User: The target is Thiamine-binding protein domain-containing protein: MINASVAIQVLPSVEGKDVIRVVDKVIQYLKSSGLNVYVGPFETTIEGEYDQLMEMVKRCQLICIEEGAPSVMSYVKISYRPEGGILTIDEKVTKHHQ

The starting design is a nanobody: ELQLVESGGGLVQAGGSLTVSCAASGGIFDIYNMGWSRQAPGKERELVAAINPFGKTNYADTVKGRFTISRDNAKNTLYLQMNSLKPEDTAMYYCAKLLKGNTLEGAYWGQGTQVTVSG

This is the structural model for those sequences.
Amino acid sequence: MINASVAIQVLPSVEGKDVIRVVDKVIQYLKSSGLNVYVGPFETTIEGEYDQLMEMVKRCQLICIEEGAPSVMSYVKISYRPEGGILTIDEKVTKHHQ
Amino acid sequence: ELQLVESGGGLVQAGGSLTVSCAASGGIFDIYNMGWSRQAPGKERELVAAINPFGKTNYADTVKGRFTISRDNAKNTLYLQMNSLKPEDTAMYYCAKLLKGNTLEGAYWGQGTQVTVSG
Repeated sequence: MINASVAIQVLPSVEGKDVIRVVDKVIQYLKSSGLNVYVGPFETTIEGEYDQLMEMVKRCQLICIEEGAPSVMSYVKISYRPEGGILTIDEKVTKHHQ
Repeated sequence: ELQLVESGGGLVQAGGSLTVSCAASGGIFDIYNMGWSRQAPGKERELVAAINPFGKTNYADTVKGRFTISRDNAKNTLYLQMNSLKPEDTAMYYCAKLLKGNTLEGAYWGQGTQVTVSG
């Protein structure tokens, strides 16, 4: 059941163009989940089950550390509705892209 | 650095079953694509099964329907269940951390466990 949506932007403490490489690894990790993923200019939004999404937020930061960043800052927006579910990415954005 | 230790290999009759395991330690396991490769004498190393962090699997055509890869991220363990084994499956089996998708390019692997299929 889709009961949560998360937007995440990772800001790994790496230099120059290496930030692009590290962020791309995070995006590929999120896309590999099979969940509905929307890659925006500032952040990536993903929807699914709350506990799974919270675990994925943690792993996005761990990827940055494994890729050589000594630290990472993240901006995270979370929408959570345990009963009845949340407005999906498609309901929020698809009508604006016709 | 992630350390990978394979176990569970042995001698099995053709048509039989065997499960090999890989214990991972000293690093982060649950963010990586993992796989099993094998190498028989005189042959190239072959990636036989791969699994991503979310449980999505891919298999070589030579093992589809007979082998099942799985992972337990809580125990940092990777498994390969091998059924309907053939003499052609005889090889050293390696647990691998995959760097580039479902390929062995840049992969890191353990010491291996021998599987021998007789008959």

How does it sit on the target?

Expert: It lies against a helical surface. The structures and outcomes here all come from computation, with no measured affinities behind them, and numbering runs sequentially along each chain.

In the binder's CDR1, I28 rests on target L62 and E66, I31 lies across target R59, I63 and E66, and Y32 hydrogen bonds to that same E66. Binder D30 forms a salt bridge with target R59 but sits near the like-charged target E55. In CDR2, N52 hydrogen bonds to the backbone of target S32, P53 leans on target Y29, and F54 nestles among target Y29, S32, S33 and M56.

User: The first step is I28T/L99G. Binder I28 touches target L62 and E66, while L99 in CDR3 only grazes target K25. Does the binder attach better?

Expert: No, it is predicted to attach far less well, and no reliable pose emerges. Threonine may weaken a nonpolar contact and glycine may loosen CDR3, but their effects can't be separated.

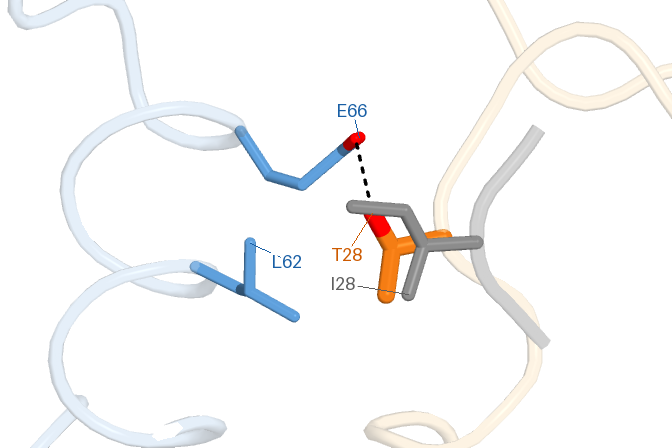
I28T beside target L62 and E66, with the old side chain gray, the new one orange and target residues blue. Throughout, dashed lines are the polar contacts of just the one model drawn; only those that persist from model to model count as bonds in the text.

User: F54Y adds a hydroxyl to the ring lying among target Y29, S32, S33 and M56. Which binds more strongly, this variant or the start?

Expert: The start, by a wide predicted margin. The variant has no dependable placement. The site may lack room for a hydroxyl at the ring's tip, or a partner for it.

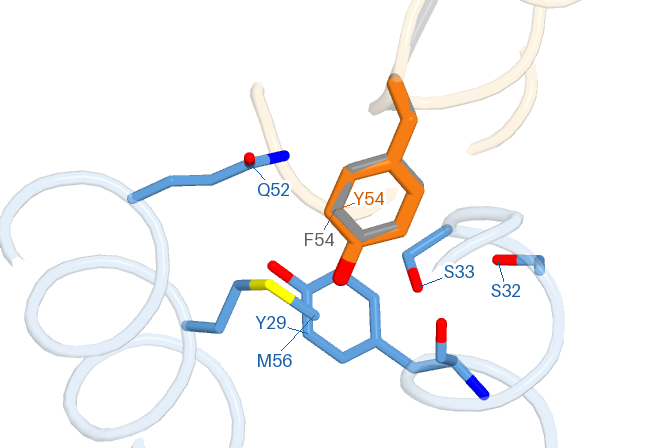
F54Y overlaid on the earlier pose, with target Y29, S32, S33 and M56.

User: What happens to binding with I28T/T103S? Binder I28 rests on target L62 and E66, and T103 in CDR3 makes no lasting contact.

Expert: Predicted binding drops sharply, leaving the pose uncertain. Both steps containing I28T fare badly, which casts suspicion on it, though neither tests it alone.

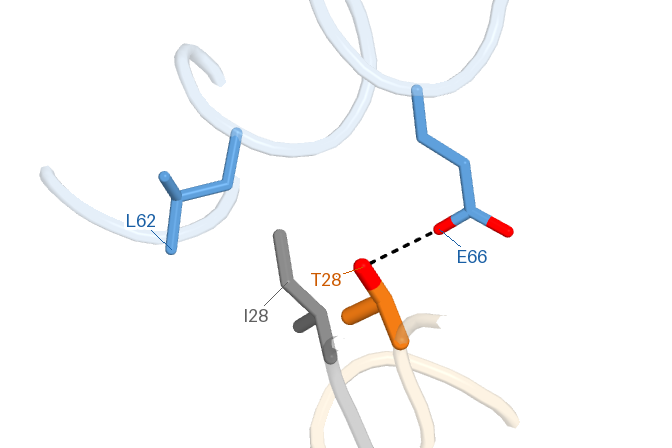
I28T with target L62 and E66.

User: D30E/Y32Q lengthens the acid paired with target R59 and replaces the tyrosine bonded to target E66. Is binding tightened or loosened?

Expert: Tightened, by the look of the prediction, so this becomes the working design. Binder E30 bridges to both target K58 and R59, though still near target E55, and Q32 keeps the hydrogen bond to target E66. Binder I31 gains target L62, P53 gains a backbone hydrogen bond to target R59, and I28 loses target E66. Glutamate's longer reach is a plausible reason, but the substitutions arrive together.

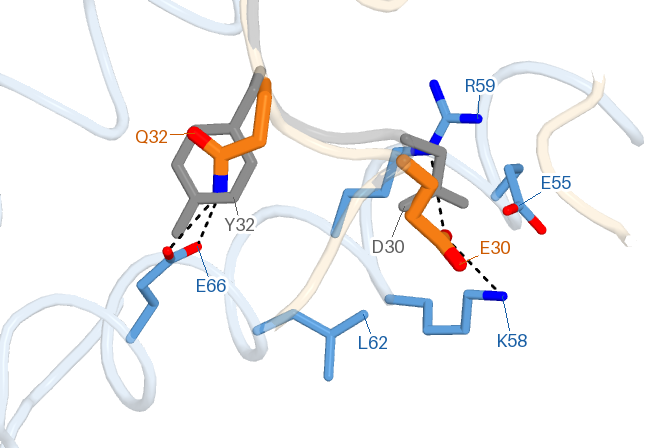
D30E/Y32Q with target E55, K58, R59, L62 and E66.

User: F54S removes the ring that meets target Y29, S32, S33 and M56. Does it attach better than the working design?

Expert: No, the modelled attachment is far poorer, with no trustworthy pose. Serine is probably too small to fill the space the ring occupies.

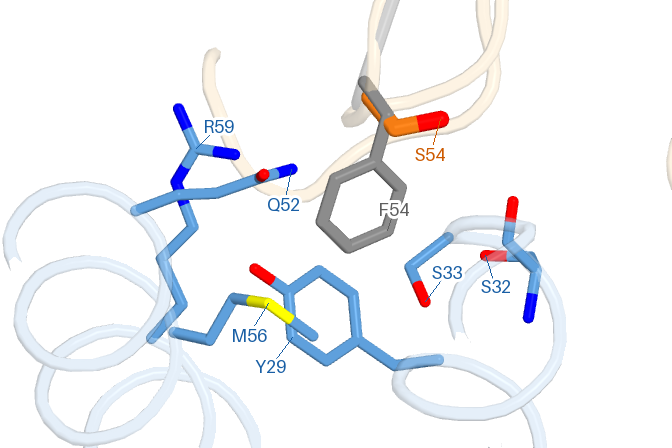
F54S overlaid on the earlier pose, with target Y29, S32, S33 and M56.

User: Binder P53 leans on target Y29 and bonds through its backbone to target R59. How does P53S rank against the working design?

Expert: The working design is predicted to bind much more strongly. Serine keeps the backbone bond but loses the contact with target Y29. That packing, and perhaps proline's stiffening of the loop, seems important.

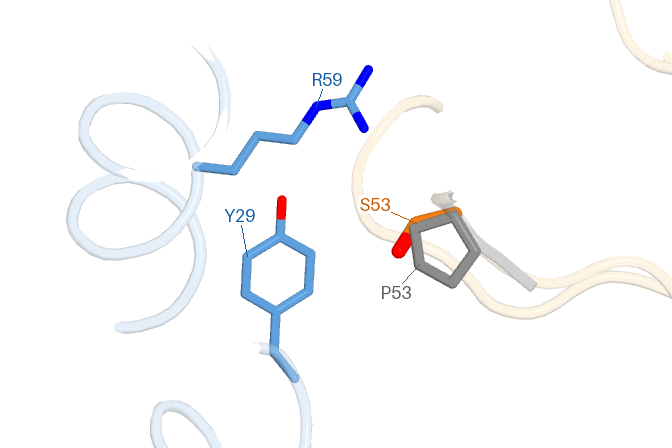
P53S with target Y29 and R59.

User: I28L/P53W changes the residues resting on target L62 and Y29, respectively. What happens to binding?

Expert: It falls steeply in the prediction, and the binder finds no clear position. Tryptophan may be too bulky for proline's place, although the reshaped side chain at binder position 28 could also contribute.

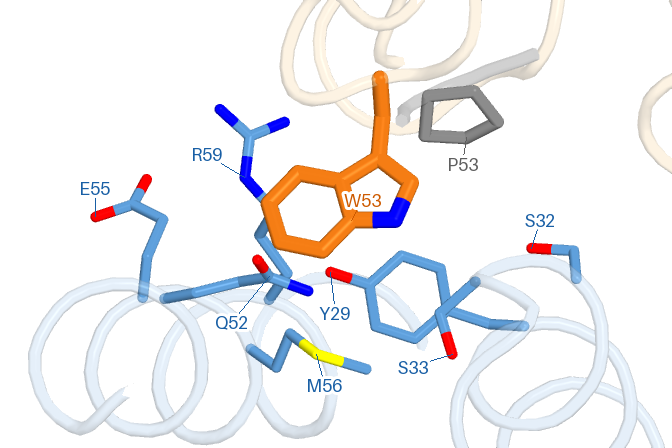
P53W with target residues including Y29, M56 and R59.

User: L99D puts an acid where leucine brushes target K25. Does that tighten or loosen binding?

Expert: It tightens predicted binding, and L99D joins D30E/Y32Q in the working design. Binder D99 forms a salt bridge with target K25. A complementary charge apparently suits this lysine better than a glancing nonpolar contact.

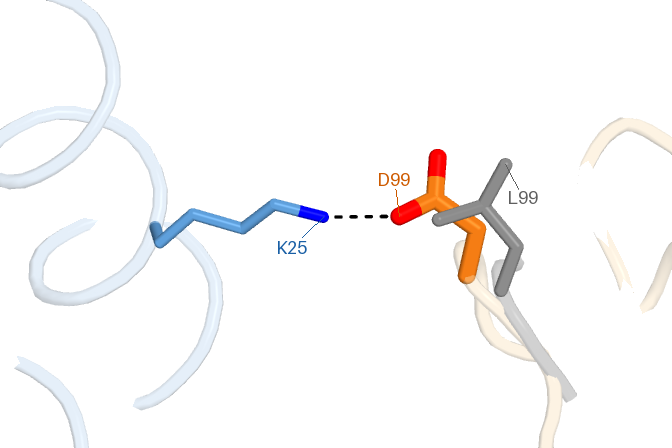
L99D with target K25.

User: Binder I31 covers target R59, L62, I63 and E66, and P53 meets target Y29 and R59. Is attachment better after I31N/P53Y?

Expert: No, it is expected to be much worse, and no pose is reliable. Asparagine makes a central nonpolar contact polar, while tyrosine replaces compact proline with a large ring. Either could be responsible.

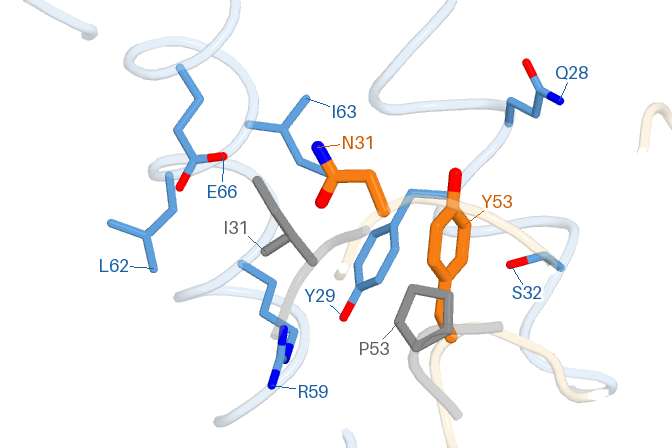
I31N/P53Y with target Y29, R59, L62, I63 and E66.

User: Q32Y/G55D restores tyrosine where glutamine bonds to target E66, and replaces a CDR2 glycine with no steady contact. Which binds more strongly, variant or working design?

Expert: The variant is predicted to be stronger, so both substitutions are carried forward. Binder Y32 both hydrogen bonds to target E66 and lies against it, and binder K97 gains a salt bridge to the same glutamate. Binder D55 has no stable partner. The fuller engagement of target E66 may explain the gain, but an indirect effect of G55D remains possible.

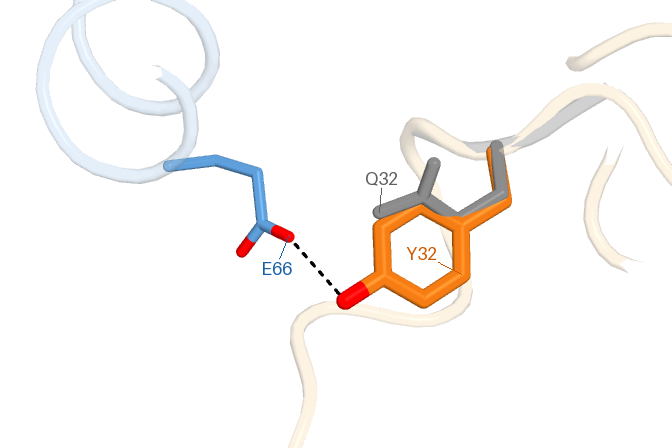
Q32Y with target E66.

User: E30D/D99G shortens the acid bridging target K58 and R59 and removes the one paired with target K25. What happens to binding?

Expert: Computed binding decreases greatly. Those salt bridges all disappear, as does the backbone bond from binder P53 to target R59, while D30 stays near target E55. The likely problem is attraction lost with repulsion retained.

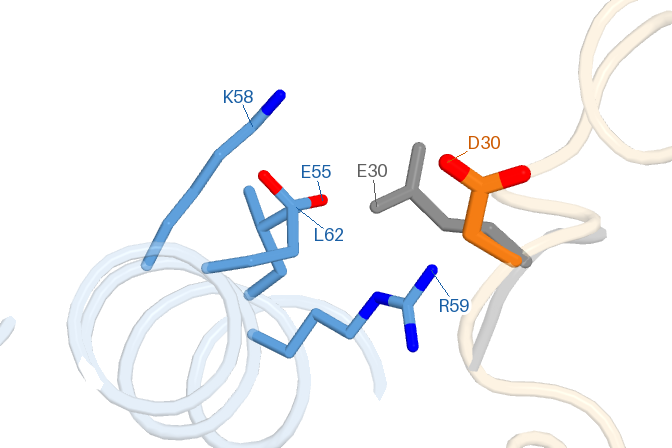
E30D with target E55, K58, R59 and L62.

User: E30Y/I31L replaces that partner of target K58 and R59, plus the isoleucine on target R59, L62, I63 and E66. Tighter or looser?

Expert: Looser, according to the prediction. Binder Y30 lies against target R59 without salt bridges, and L31 misses target E66. Also gone are the links from binder I28, P53 and K97 to target L62, R59 and E66, respectively. Both charge and shape may matter.

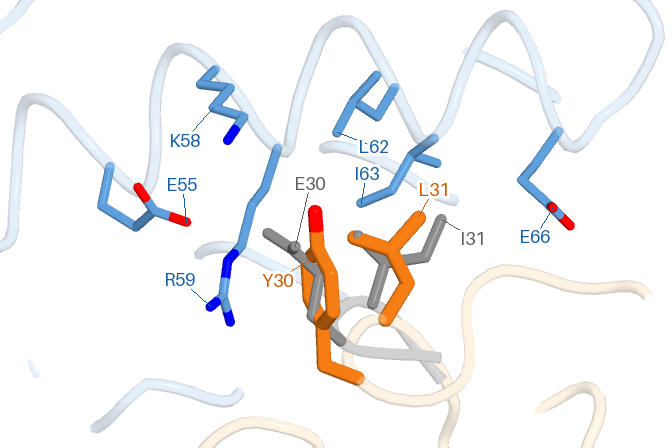
E30Y/I31L with target K58, R59, L62, I63 and E66.

User: Y32R replaces the tyrosine that bonds to and rests on target E66. Does the binder attach better?

Expert: No, predicted attachment is about as before, so tyrosine stays. Binder R32 forms a salt bridge with target E66. Binder I28 gains contact with target I65 and a backbone hydrogen bond to target E66, while I31 loses target L62. The gains and losses seem to balance.

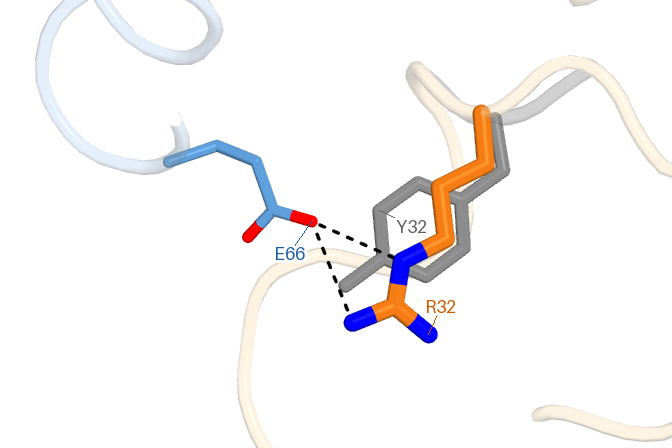
Y32R with target E66.

User: F54H puts a smaller, polar ring where phenylalanine meets target Y29, S32, S33 and M56. Does it or the working design bind more strongly?

Expert: Neither; they look equivalent in the prediction, and phenylalanine stays. Binder H54 keeps those contacts and hydrogen bonds to target S32 and the backbone of target Y29, while binder E30 picks up target L62. A compact ring seems to fit, with the new bonds perhaps offsetting the cost of burying polar atoms.

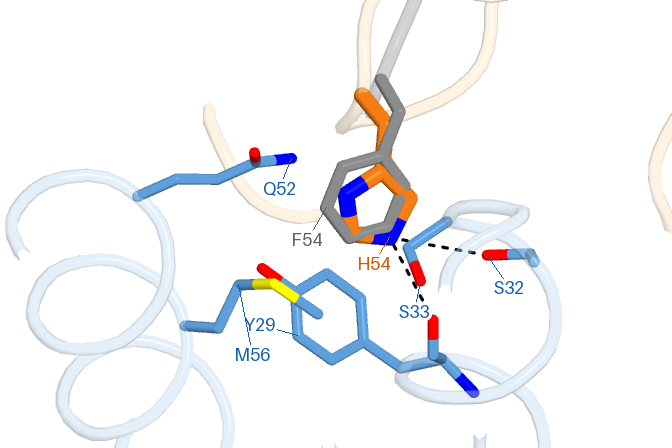
F54H with target Y29, S32, S33 and M56.

User: What does E30K/F54Y do to binding? It reverses the charge facing target K58 and R59 and extends the ring beside target Y29 and M56.

Expert: Predicted binding decreases steeply, with no credible pose. F54Y is already very damaging alone in the starting design, so the share due to lysine facing positive charges is unknown.

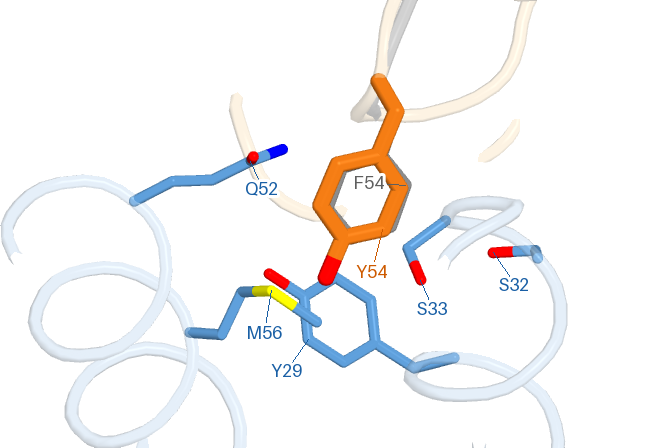
F54Y overlaid on the earlier pose, with target Y29, S32, S33 and M56.

User: I31E puts an acid in place of the isoleucine on target R59, L62, I63 and E66. Is binding tightened or loosened?

Expert: Greatly loosened, as modelled, and the placement becomes uncertain. Despite the nearby target R59, a carboxylate is probably ill suited to lying against target L62 and I63 and beside another glutamate.

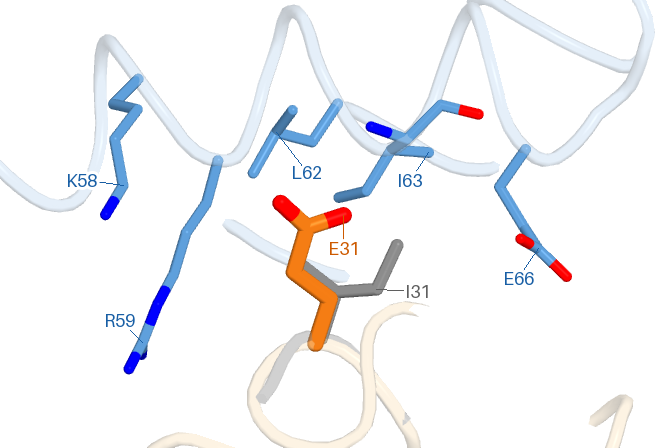
I31E overlaid on the earlier pose, with target R59, L62, I63 and E66.

User: I28S shrinks the side chain resting on target L62. Does the binder attach better?

Expert: No, it is predicted to attach less well. Binder S28 only skims target L62 and E66, suggesting that isoleucine's nonpolar bulk provides useful packing.

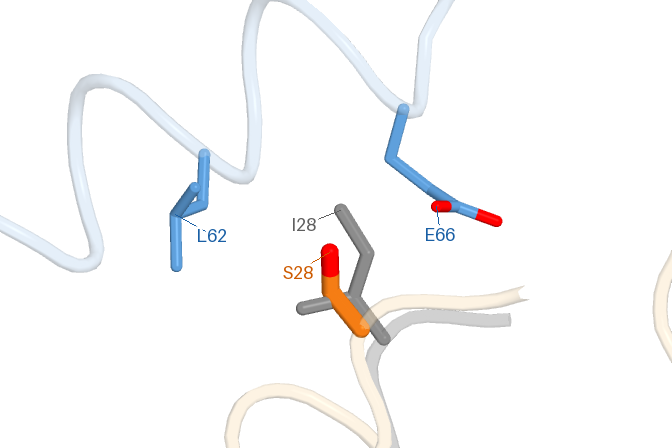
I28S with target L62 and E66.

User: E30W/F54K replaces the acid paired with target K58 and R59 and the ring against target Y29 and M56. How does it rank?

Expert: The working design is far stronger in the prediction, and the variant has no settled pose. Tryptophan cannot form the salt bridges, and lysine brings a charge into a site that seems to prefer rings. Either might account for the drop.

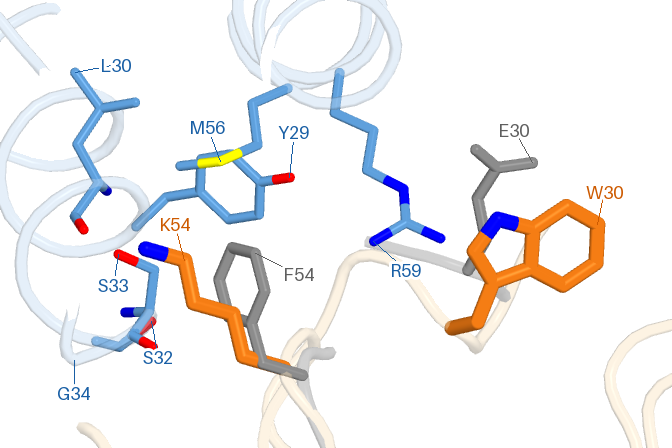
E30W/F54K overlaid on the earlier pose, with target Y29, S32, S33, M56 and R59.

User: E30D/D99S alters the acid bridging target K58 and R59 and the one bridging target K25. What happens to binding?

Expert: It is predicted to fall sharply. Binder D30 bridges only to target R59, and S99 offers target K25 a hydrogen bond instead of a salt bridge. Binder I31 loses target L62, Y32 stops resting on target E66, and P53 loses its backbone bond to target R59. These partial replacements appear insufficient, though neither is isolated.

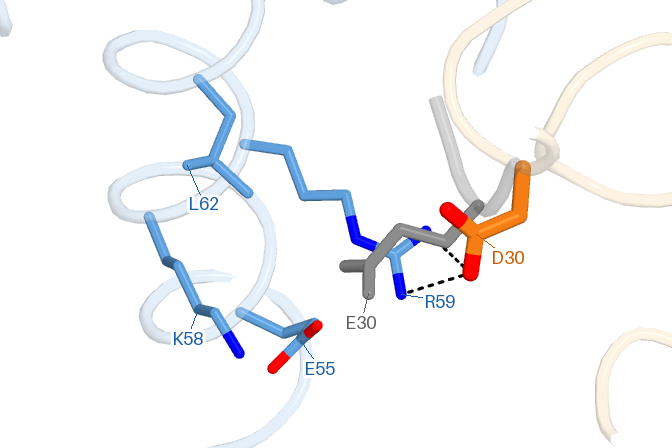
E30D with target E55, K58, R59 and L62.

User: Which design ranks best overall?

Expert: The one carrying D30E/G55D/L99D, with binder position 32 back at tyrosine. It has a confidently modelled interface and is predicted to bind far better than the start.

Its sequence is: ELQLVESGGGLVQAGGSLTVSCAASGGIFEIYNMGWSRQAPGKERELVAAINPFDKTNYADTVKGRFTISRDNAKNTLYLQMNSLKPEDTAMYYCAKLDKGNTLEGAYWGQGTQVTVSG

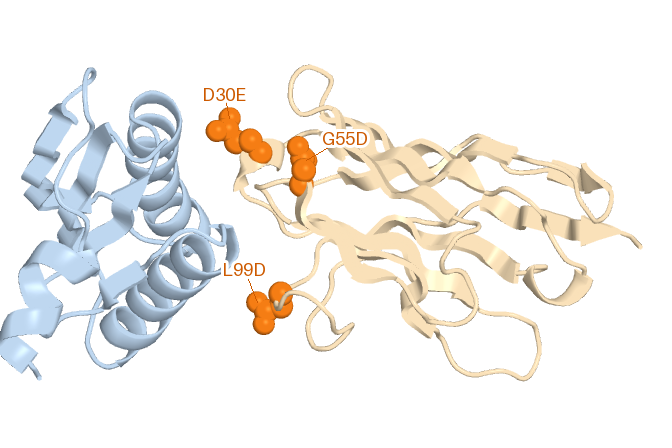
The final complex, with the target pale blue, the binder pale orange and side chains differing from the start as orange spheres.

User: What does this target want from a binder?

Expert: The predictions favor close packing flanked by matched charges. For packing, they favor isoleucine at binder positions 28 and 31 over the patch around target L62 and I63, proline at 53 against target Y29, and a compact ring, phenylalanine or histidine, at 54.

For charge, they favor aspartate at binder position 99 facing target K25, and glutamate at 30 reaching target K58 and R59, though position 30 never changes alone. Target E66 is served about equally by tyrosine or arginine at binder position 32, alongside binder K97. The contribution of binder D55 is unresolved.

They argue against serine at binder positions 28, 53 or 54, an acid at 31, and tyrosine at 54. Bulky rings at 53 and replacements of binder E30 also look unfavorable, but that evidence comes only from paired substitutions.